# Tuning a nanobody against a C_GCAxxG_C_C family protein

The target was a C_GCAxxG_C_C family protein from Eubacteriales: MSAIKAKNNYIGVNGSRMNCAQAVLSAFKEKYNIQDDLVERFRNYGGGRAPDGLCGAYYAVKYILSNYDKERVAELEKYFLENAGALQCSNIRGLKKLSCVGCVEKSSEFLEKHG

The starting nanobody was: AVQLQASGGGFVQPGGSLRLSCAASGFDVGYANMGWFRQAPGKEREFVSAIEPLDGSTYYADSVKGRFTISRDNSKNTVYLQMNSLRAEDTATYYCARDNVLSTGPIINVDGNYVWGQGTQVTVSS

Predicted starting complex, target first:
Amino acid sequence: MSAIKAKNNYIGVNGSRMNCAQAVLSAFKEKYNIQDDLVERFRNYGGGRAPDGLCGAYYAVKYILSNYDKERVAELEKYFLENAGALQCSNIRGLKKLSCVGCVEKSSEFLEKHG
Amino acid sequence: AVQLQASGGGFVQPGGSLRLSCAASGFDVGYANMGWFRQAPGKEREFVSAIEPLDGSTYYADSVKGRFTISRDNSKNTVYLQMNSLRAEDTATYYCARDNVLSTGPIINVDGNYVWGQGTQVTVSS
Repeated sequence: MSAIKAKNNYIGVNGSRMNCAQAVLSAFKEKYNIQDDLVERFRNYGGGRAPDGLCGAYYAVKYILSNYDKERVAELEKYFLENAGALQCSNIRGLKKLSCVGCVEKSSEFLEKHG
Repeated sequence: AVQLQASGGGFVQPGGSLRLSCAASGFDVGYANMGWFRQAPGKEREFVSAIEPLDGSTYYADSVKGRFTISRDNSKNTVYLQMNSLRAEDTATYYCARDNVLSTGPIINVDGNYVWGQGTQVTVSS
């Protein structure tokens, strides 16, 4: 449910498109008590602008898990690397193993299953 | 589970120093809004200090500015309150807290939705 919502937020199914980081956060707002001001702050983290150049979708899930289940972050990292081949936006795009929509999808599916 | 344990309180003379520790488990202190509050007998709990996630911006109540320093050590998953130049008015039970809501901005409002640690007593007496 929430992973589908994250994908739809990113591609703009409902007429209002979000960046990859916001798309993930917004989809999980109720489950993780995420406020609108944080979703707005994550406008700055799309397009490889998350800390260390990380994928914004990956970073959003890492941020959530770091607050609720920090032990799961290592599992997230392993899972995301298996699917995308890298953690940084520029490297993911260069490898072409997983699309930007795919990054939103896979990171959100991990959080839905394990969160 | 998310848990906080405050420690390091004790008896100290006016002008003395103490360092409080808030050890966290279940979450990464570097990703959370963290803070210290205190409550003297017969008084309302009040804000002392806060530290924001990531870049570590710090905030202080006017009554403690220049005397108290909040910091964190991410490798130990612990937040500290260094208290210098202590006064009788600083006598209180000190509590560490974490924001239970994912938002921006430091935890300053005593009525916020927080996870609270057990308190540690600080007594400043000549």

The site was mostly helical and drew on two stretches of the target, Y32 to R41 and Y59 to K70. The nanobody's CDR1 lay along the second stretch, with CDR2 touching target Y63. CDR3 bridged the two, setting its L102 among target I34, I64, N67 and Y68.

Residues are numbered sequentially along each chain, without an antibody scheme, and every change was made in the nanobody. All structures and effects on binding described here were predicted by a model, and none was measured at the bench.

## Step 1: G26L, Y31Q, T104M, N113Y

Y31 rested on target Y59, Y63 and S66, and T104 hydrogen-bonded to target D37. G26 and N113 only grazed the surface. The set was predicted to weaken binding greatly, and the model could no longer place the nanobody reliably. Losing the aromatic ring at 31 was a plausible cause, though no change was isolated.

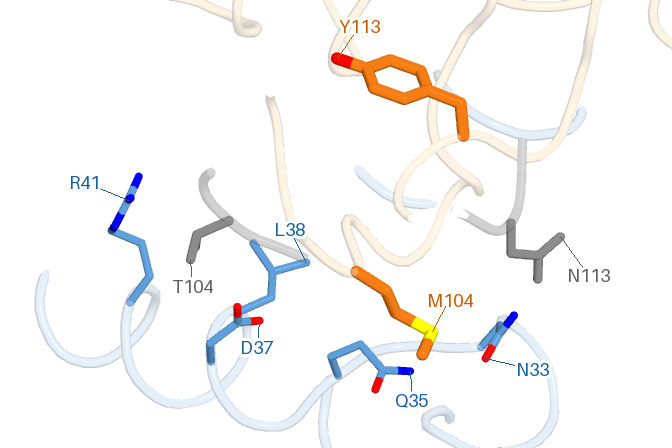
T104M and N113Y are overlaid on the baseline pose near target N33, D37 and R41, with old side chains gray, new ones orange and target residues blue. These views use one predicted model apiece and draw its polar contacts as dashes; the description keeps to bonds found in a majority of the models.

## Step 2: L54F, T104A, D111G, Y114L

L54 touched target Y63, and T104 sat against target D37, L38 and R41. D111 and Y114 had no lasting contacts. Predicted binding was essentially unchanged, so the starting design remained the baseline. F54 met target Y59 instead, while A104 kept the packing and the backbone hydrogen bond to target D37. The threonine hydroxyl therefore seemed dispensable, at least in this combination.

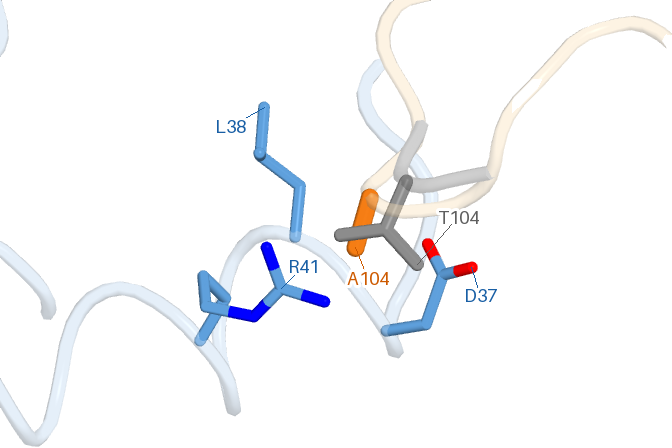
T104A is shown with target D37, L38 and R41.

## Step 3: D28S, S103Y, T104A, P106G

D28 paired its backbone with that of target S66, S103 leaned on target Q35, and T104 engaged target D37. P106 stood clear. The result was a large predicted loss. Most local contacts survived, and nanobody D55 even gained a salt bridge to target R41, but nanobody L102 came away from target I64. A bulkier, more flexible CDR3 may have seated that leucine less well.

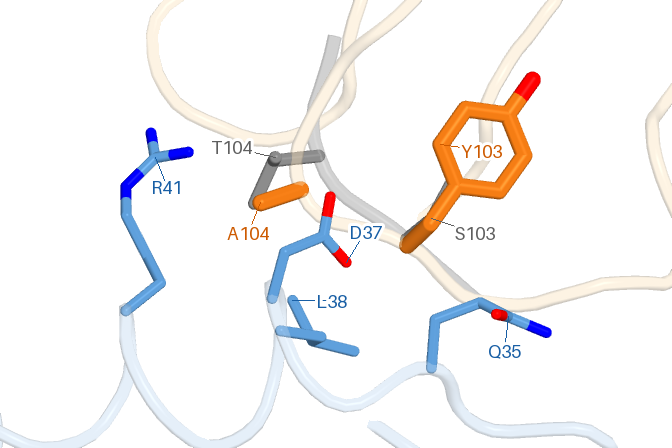
T104A and S103Y appear beside target Q35, D37, L38 and R41.

## Step 4: F27A, L54I, R98L, N100V

F27 lay against target N67, whose backbone took a hydrogen bond from nanobody R98. L54 touched target Y63, and N100 brushed target N33 and Y68. This variant was a better predicted binder and became the baseline, with all four changes carried forward.

A27 and I54 kept the old partners, while L98 lost steady contact. V100 made a backbone hydrogen bond to target Y68, and the nanobody's G26 now paired backbones with target D69. Smaller side chains at 27 and 98 may have let the loops settle around the end of the target helix, but the credit belonged to the set.

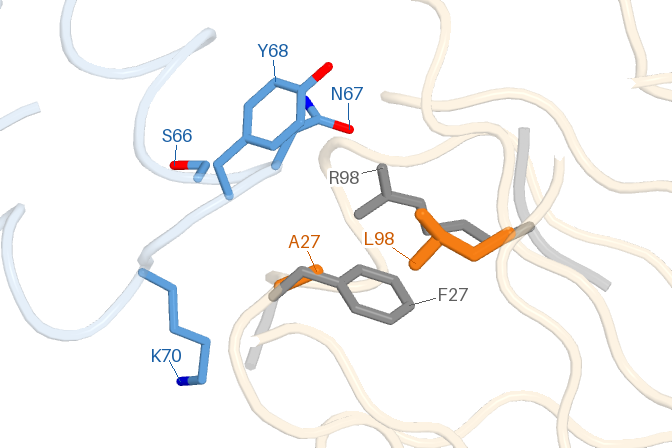
F27A and R98L are drawn with target S66, N67, Y68 and K70.

## Step 5: S103N

The serine sat against target Q35. Asparagine alone was predicted to weaken binding sharply, leaving no trustworthy pose. The neighbors on either side, nanobody L102 and T104, made backbone hydrogen bonds to the target, so this closely held stretch probably had little room for a larger side chain.

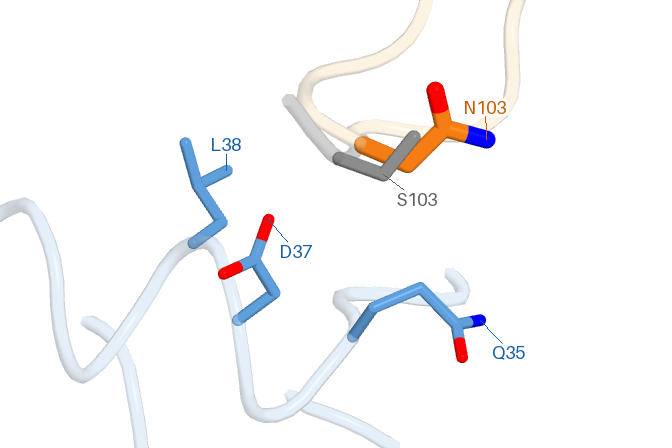
S103N is shown near target Q35, D37 and L38.

## Step 6: Y31L, I54D, L102D, S103I

Y31 and I54 shared target Y63, L102 filled the space by target I34 and I64, and S103 touched target Q35. A far poorer predicted binder resulted, with no settled placement. Burying a carboxylate is costly, so aspartates at largely nonpolar contacts were likely culprits, although the other changes could also have contributed.

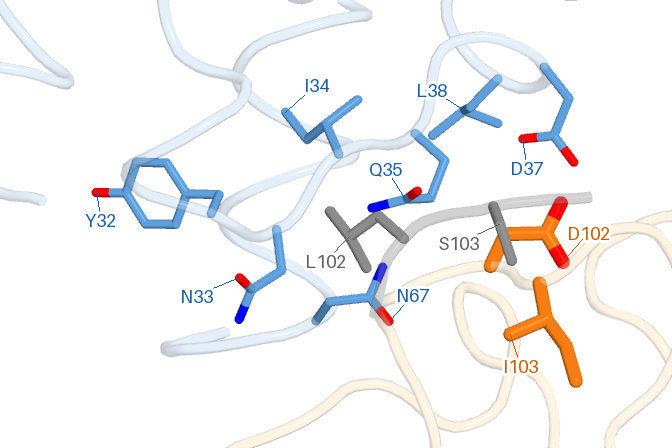
L102D and S103I are overlaid on the baseline pose beside target N33, I34, Q35 and N67.

## Step 7: I54F, V100N, T104A, I108F

I54 touched target Y63, V100 had its backbone hydrogen bond to target Y68, and T104 lay on target D37, L38 and R41. I108 made no regular contact. Together the changes gave a predicted loss. F54 and N100 kept those partners, while A104 added a backbone hydrogen bond to target R41 but lost target L38 and the hydroxyl's bond to target D37. A poorer fit at 54 or a more polar residue at 100 could have been responsible.

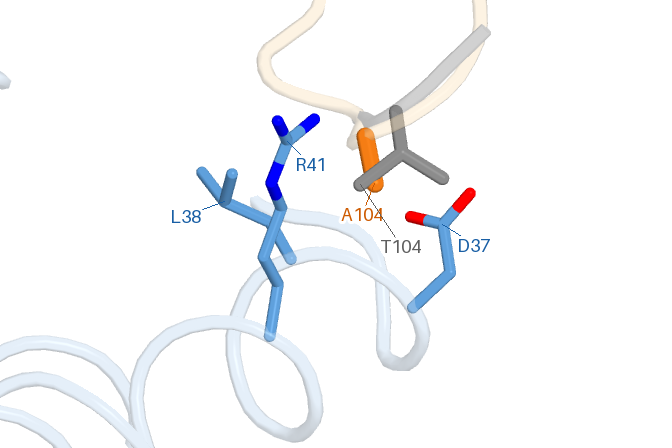
T104A appears with target D37, L38 and R41.

## Step 8: G26M, D28S, P53Y, V100M

In the baseline, G26 paired backbones with target D69 and K70, and D28 lay against target S66 and K70. P53 skimmed target Y63, and V100 bonded to target Y68. Predicted binding fell steeply, and the pose became uncertain. The CDR1 backbone pairing may have been disturbed, or CDR2 reshaped by the loss of its proline.

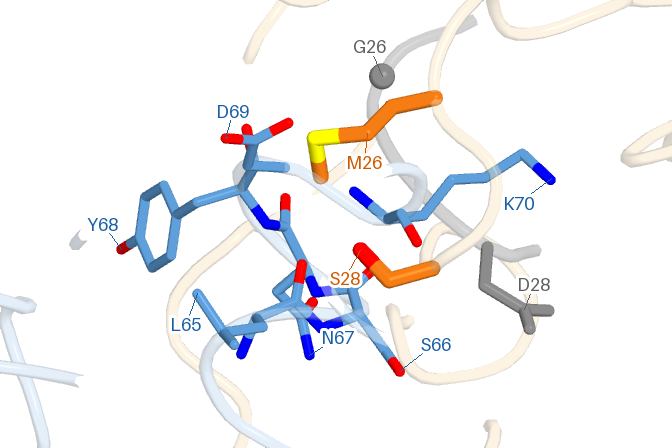
G26M and D28S are overlaid on the baseline pose along target S66, D69 and K70.

## Step 9: D28T

The aspartate rested on target S66 and K70, with a main-chain hydrogen bond to the serine. This single change brought a large predicted loss, and no dependable complex emerged. The negative charge may have suited the nearby lysine, or aspartate may have supported a loop shape that branched threonine did not.

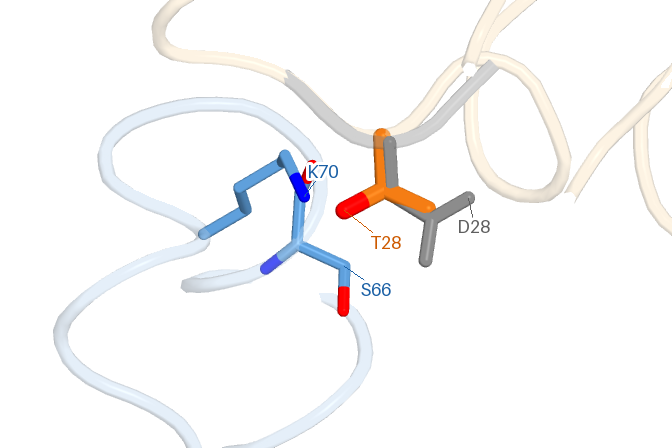
D28T is overlaid on the baseline pose next to target S66 and K70.

## Step 10: A27F, I54L, S103Y, V110G

A27 touched target N67, I54 target Y63, and S103 target Q35, while V110 had no steady partner. The variant was a much poorer predicted binder that could not be positioned with confidence. Crowding at 103 would agree with step 5, though the reversions at 27 and 54 may have added to the cost.

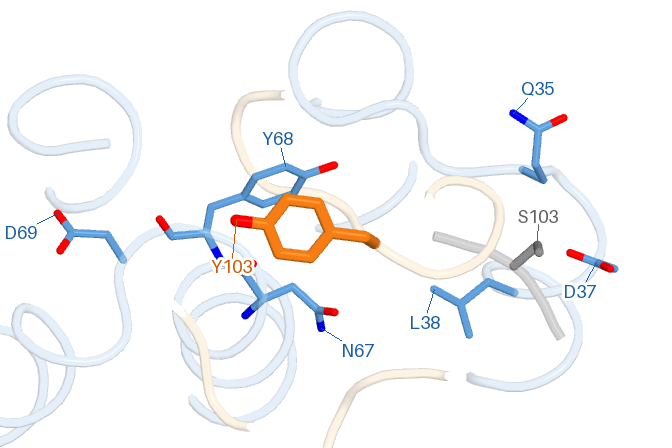
S103Y is overlaid on the baseline pose near target Q35, D37 and L38.

## Step 11: A27F, I54L, V101P, Y114L

A27 and I54 met target N67 and Y63 respectively, V101 lay on target N33 and Q35, and Y114 stood apart. These changes were predicted to weaken binding severely, and no clear pose remained. Proline could have distorted the backbone pairing of the adjacent nanobody L102, but its effect could not be separated from the rest.

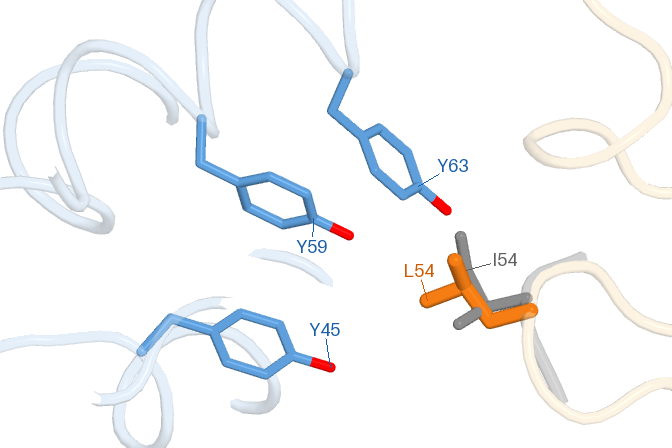
I54L is overlaid on the baseline pose among target Y45, Y59 and Y63.

## Step 12: V100L

The valine's contact was a backbone hydrogen bond to target Y68. Leucine was predicted to strengthen binding, and it joined the baseline. L100 kept that bond and also packed against the tyrosine. Its extra reach probably brought nonpolar surface onto a ring that valine was too short to cover.

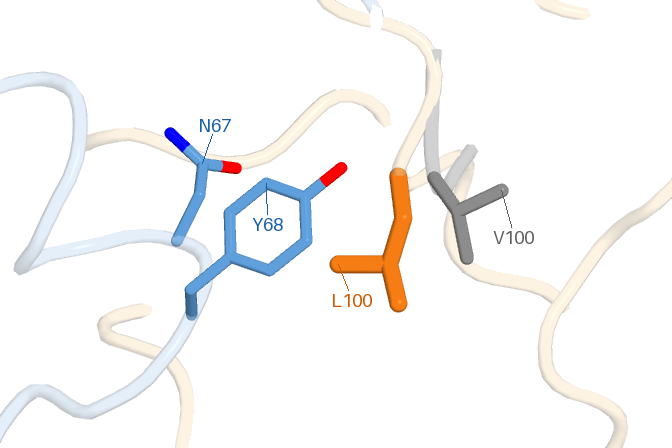
V100L is shown with target N67 and Y68.

## Step 13: G26D

The glycine made main-chain hydrogen bonds with target D69 and K70. Predicted binding stayed about level, and the baseline kept glycine. D26 preserved the bonds but put its charge close to the like charge of target D69. The backbone appeared to do the work here, with the side chain offering no net benefit.

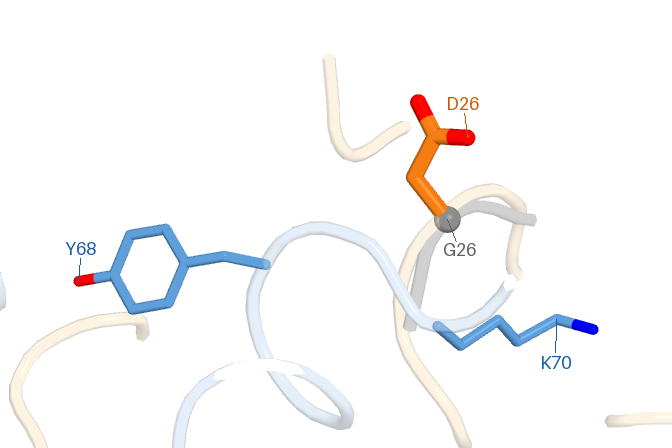
G26D appears beside target Y68 and K70.

## Step 14: G26Q, D28Q, Y31W, S103N

G26 and D28 held the target backbone at D69, K70 and S66. Y31 spread across target Y59, K62, Y63 and S66, and S103 touched target Q35. The predicted loss was large, with no reliable arrangement of the chains. S103N had done as much alone, so little could be inferred about the other changes.

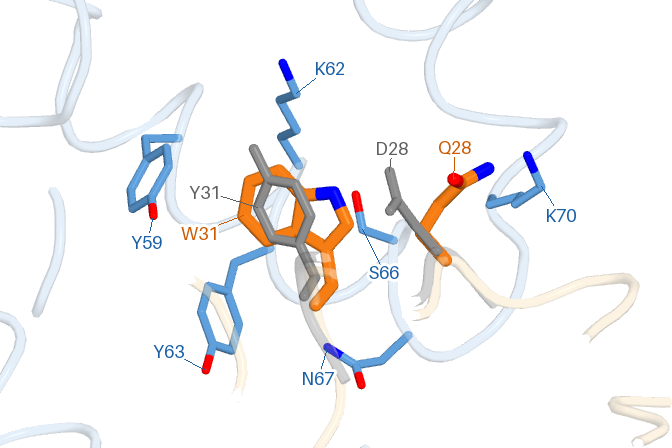
Y31W and D28Q are overlaid on the baseline pose with target Y59, Y63, S66 and K70.

## Step 15: P53F

The proline made only glancing contact with target Y63. Phenylalanine gave a far poorer predicted binder, without a well-defined pose. So light a contact did not explain the result. Proline may have maintained the shape of CDR2, or an aromatic ring may not have fitted, and either would agree with P53Y in step 8.

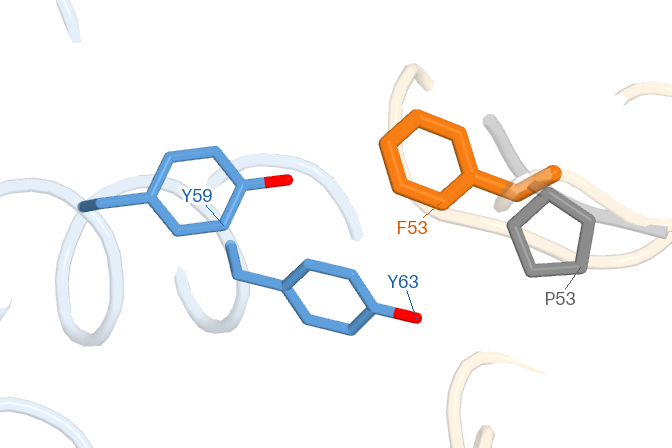
P53F is overlaid on the baseline pose near target Y59 and Y63.

## Step 16: A27F, I54L, L100N, N113S

A27, I54 and L100 rested on target N67, Y63 and Y68 respectively, and N113 had no stable contact. Binding was predicted to weaken greatly. L54 additionally reached target Y45, but N100 kept only the backbone bond to target Y68. In CDR1, G26 lost its bond to target D69, and D28 left target K70. Bulk at 27 and polarity at 100 may together have loosened the hold on the helix end.

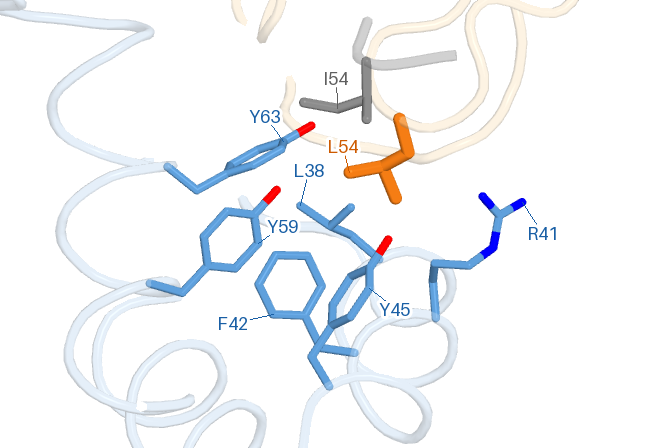
I54L is drawn with target R41, Y45, Y59 and Y63.

## Step 17: Y31K

The tyrosine covered target Y59, K62, Y63 and S66 and made a backbone hydrogen bond to target N67. A large predicted loss followed, and the model found no convincing placement. Lysine probably could not replace the ring's broad packing surface, and it would have brought positive charge near target K62.

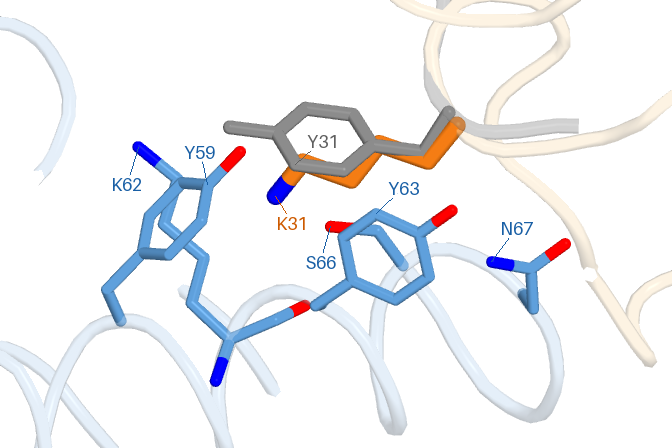
Y31K is overlaid on the baseline pose against target Y59, K62, Y63 and S66.

## Step 18: I54F

The isoleucine lay against target Y63. With phenylalanine, the nanobody was a poorer predicted binder, even though F54 touched both target Y59 and Y63. The contacts alone did not account for this. Phenylalanine had seemed neutral against leucine within the set of step 2, so the preference may have been for isoleucine's particular branched shape.

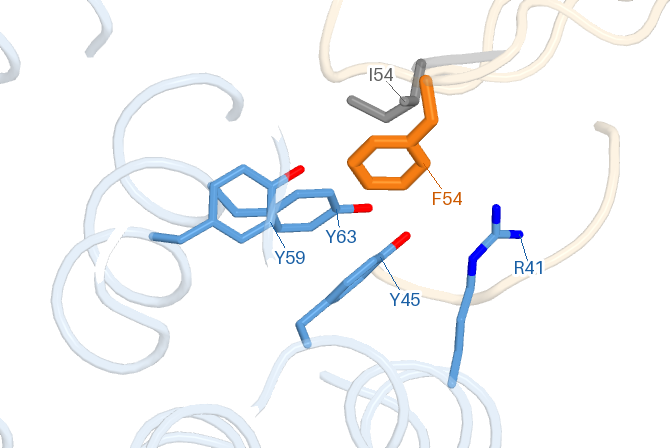
I54F is shown among target R41, Y45, Y59 and Y63.

## The final design

The best design was the baseline from step 12, carrying F27A, L54I, R98L and N100L relative to the start. It was a better predicted binder than the starting nanobody, and its interface was modelled with confidence.

Its sequence was: AVQLQASGGGFVQPGGSLRLSCAASGADVGYANMGWFRQAPGKEREFVSAIEPIDGSTYYADSVKGRFTISRDNSKNTVYLQMNSLRAEDTATYYCALDLVLSTGPIINVDGNYVWGQGTQVTVSS

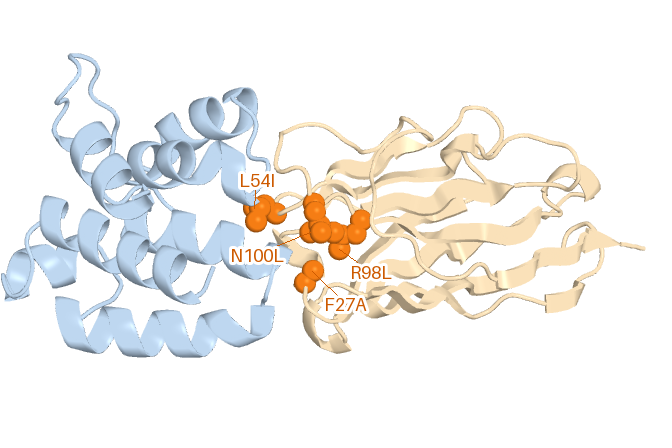
The whole final complex is shown with the target pale blue, the nanobody pale orange and side chains that differ from the start as orange spheres.

## What this target wants from a binder

The predictions favored loops lying close enough to hydrogen-bond with the target's backbone: nanobody G26 with target D69 and K70, nanobody D28 with target S66, and nanobody L102 with target N33 and Q35. Around those bonds they favored well-fitted packing, with leucine at 102 by target I34 and I64, leucine at 100 on target Y68, isoleucine at 54 on target Y63, and tyrosine at 31 across the helix face. Aspartate at 28, proline at 53 and a small serine at 103 were each worth keeping. Alanine at 27 and leucine at 98 had support only as part of a set. T104 engaged target D37, although alanine was tolerated there in one combination, as was aspartate alone at 26.

The predictions argued most directly against threonine at 28, lysine at 31, phenylalanine at 53 or 54, and asparagine at 103. Evidence against other large residues at 103, charge at 102, proline at 101 and asparagine at 100 came only from combined changes. Extra contacts did not reliably improve predicted binding, and the clearest gain came from modestly lengthening a nonpolar side chain while the backbone bond at that position stayed intact.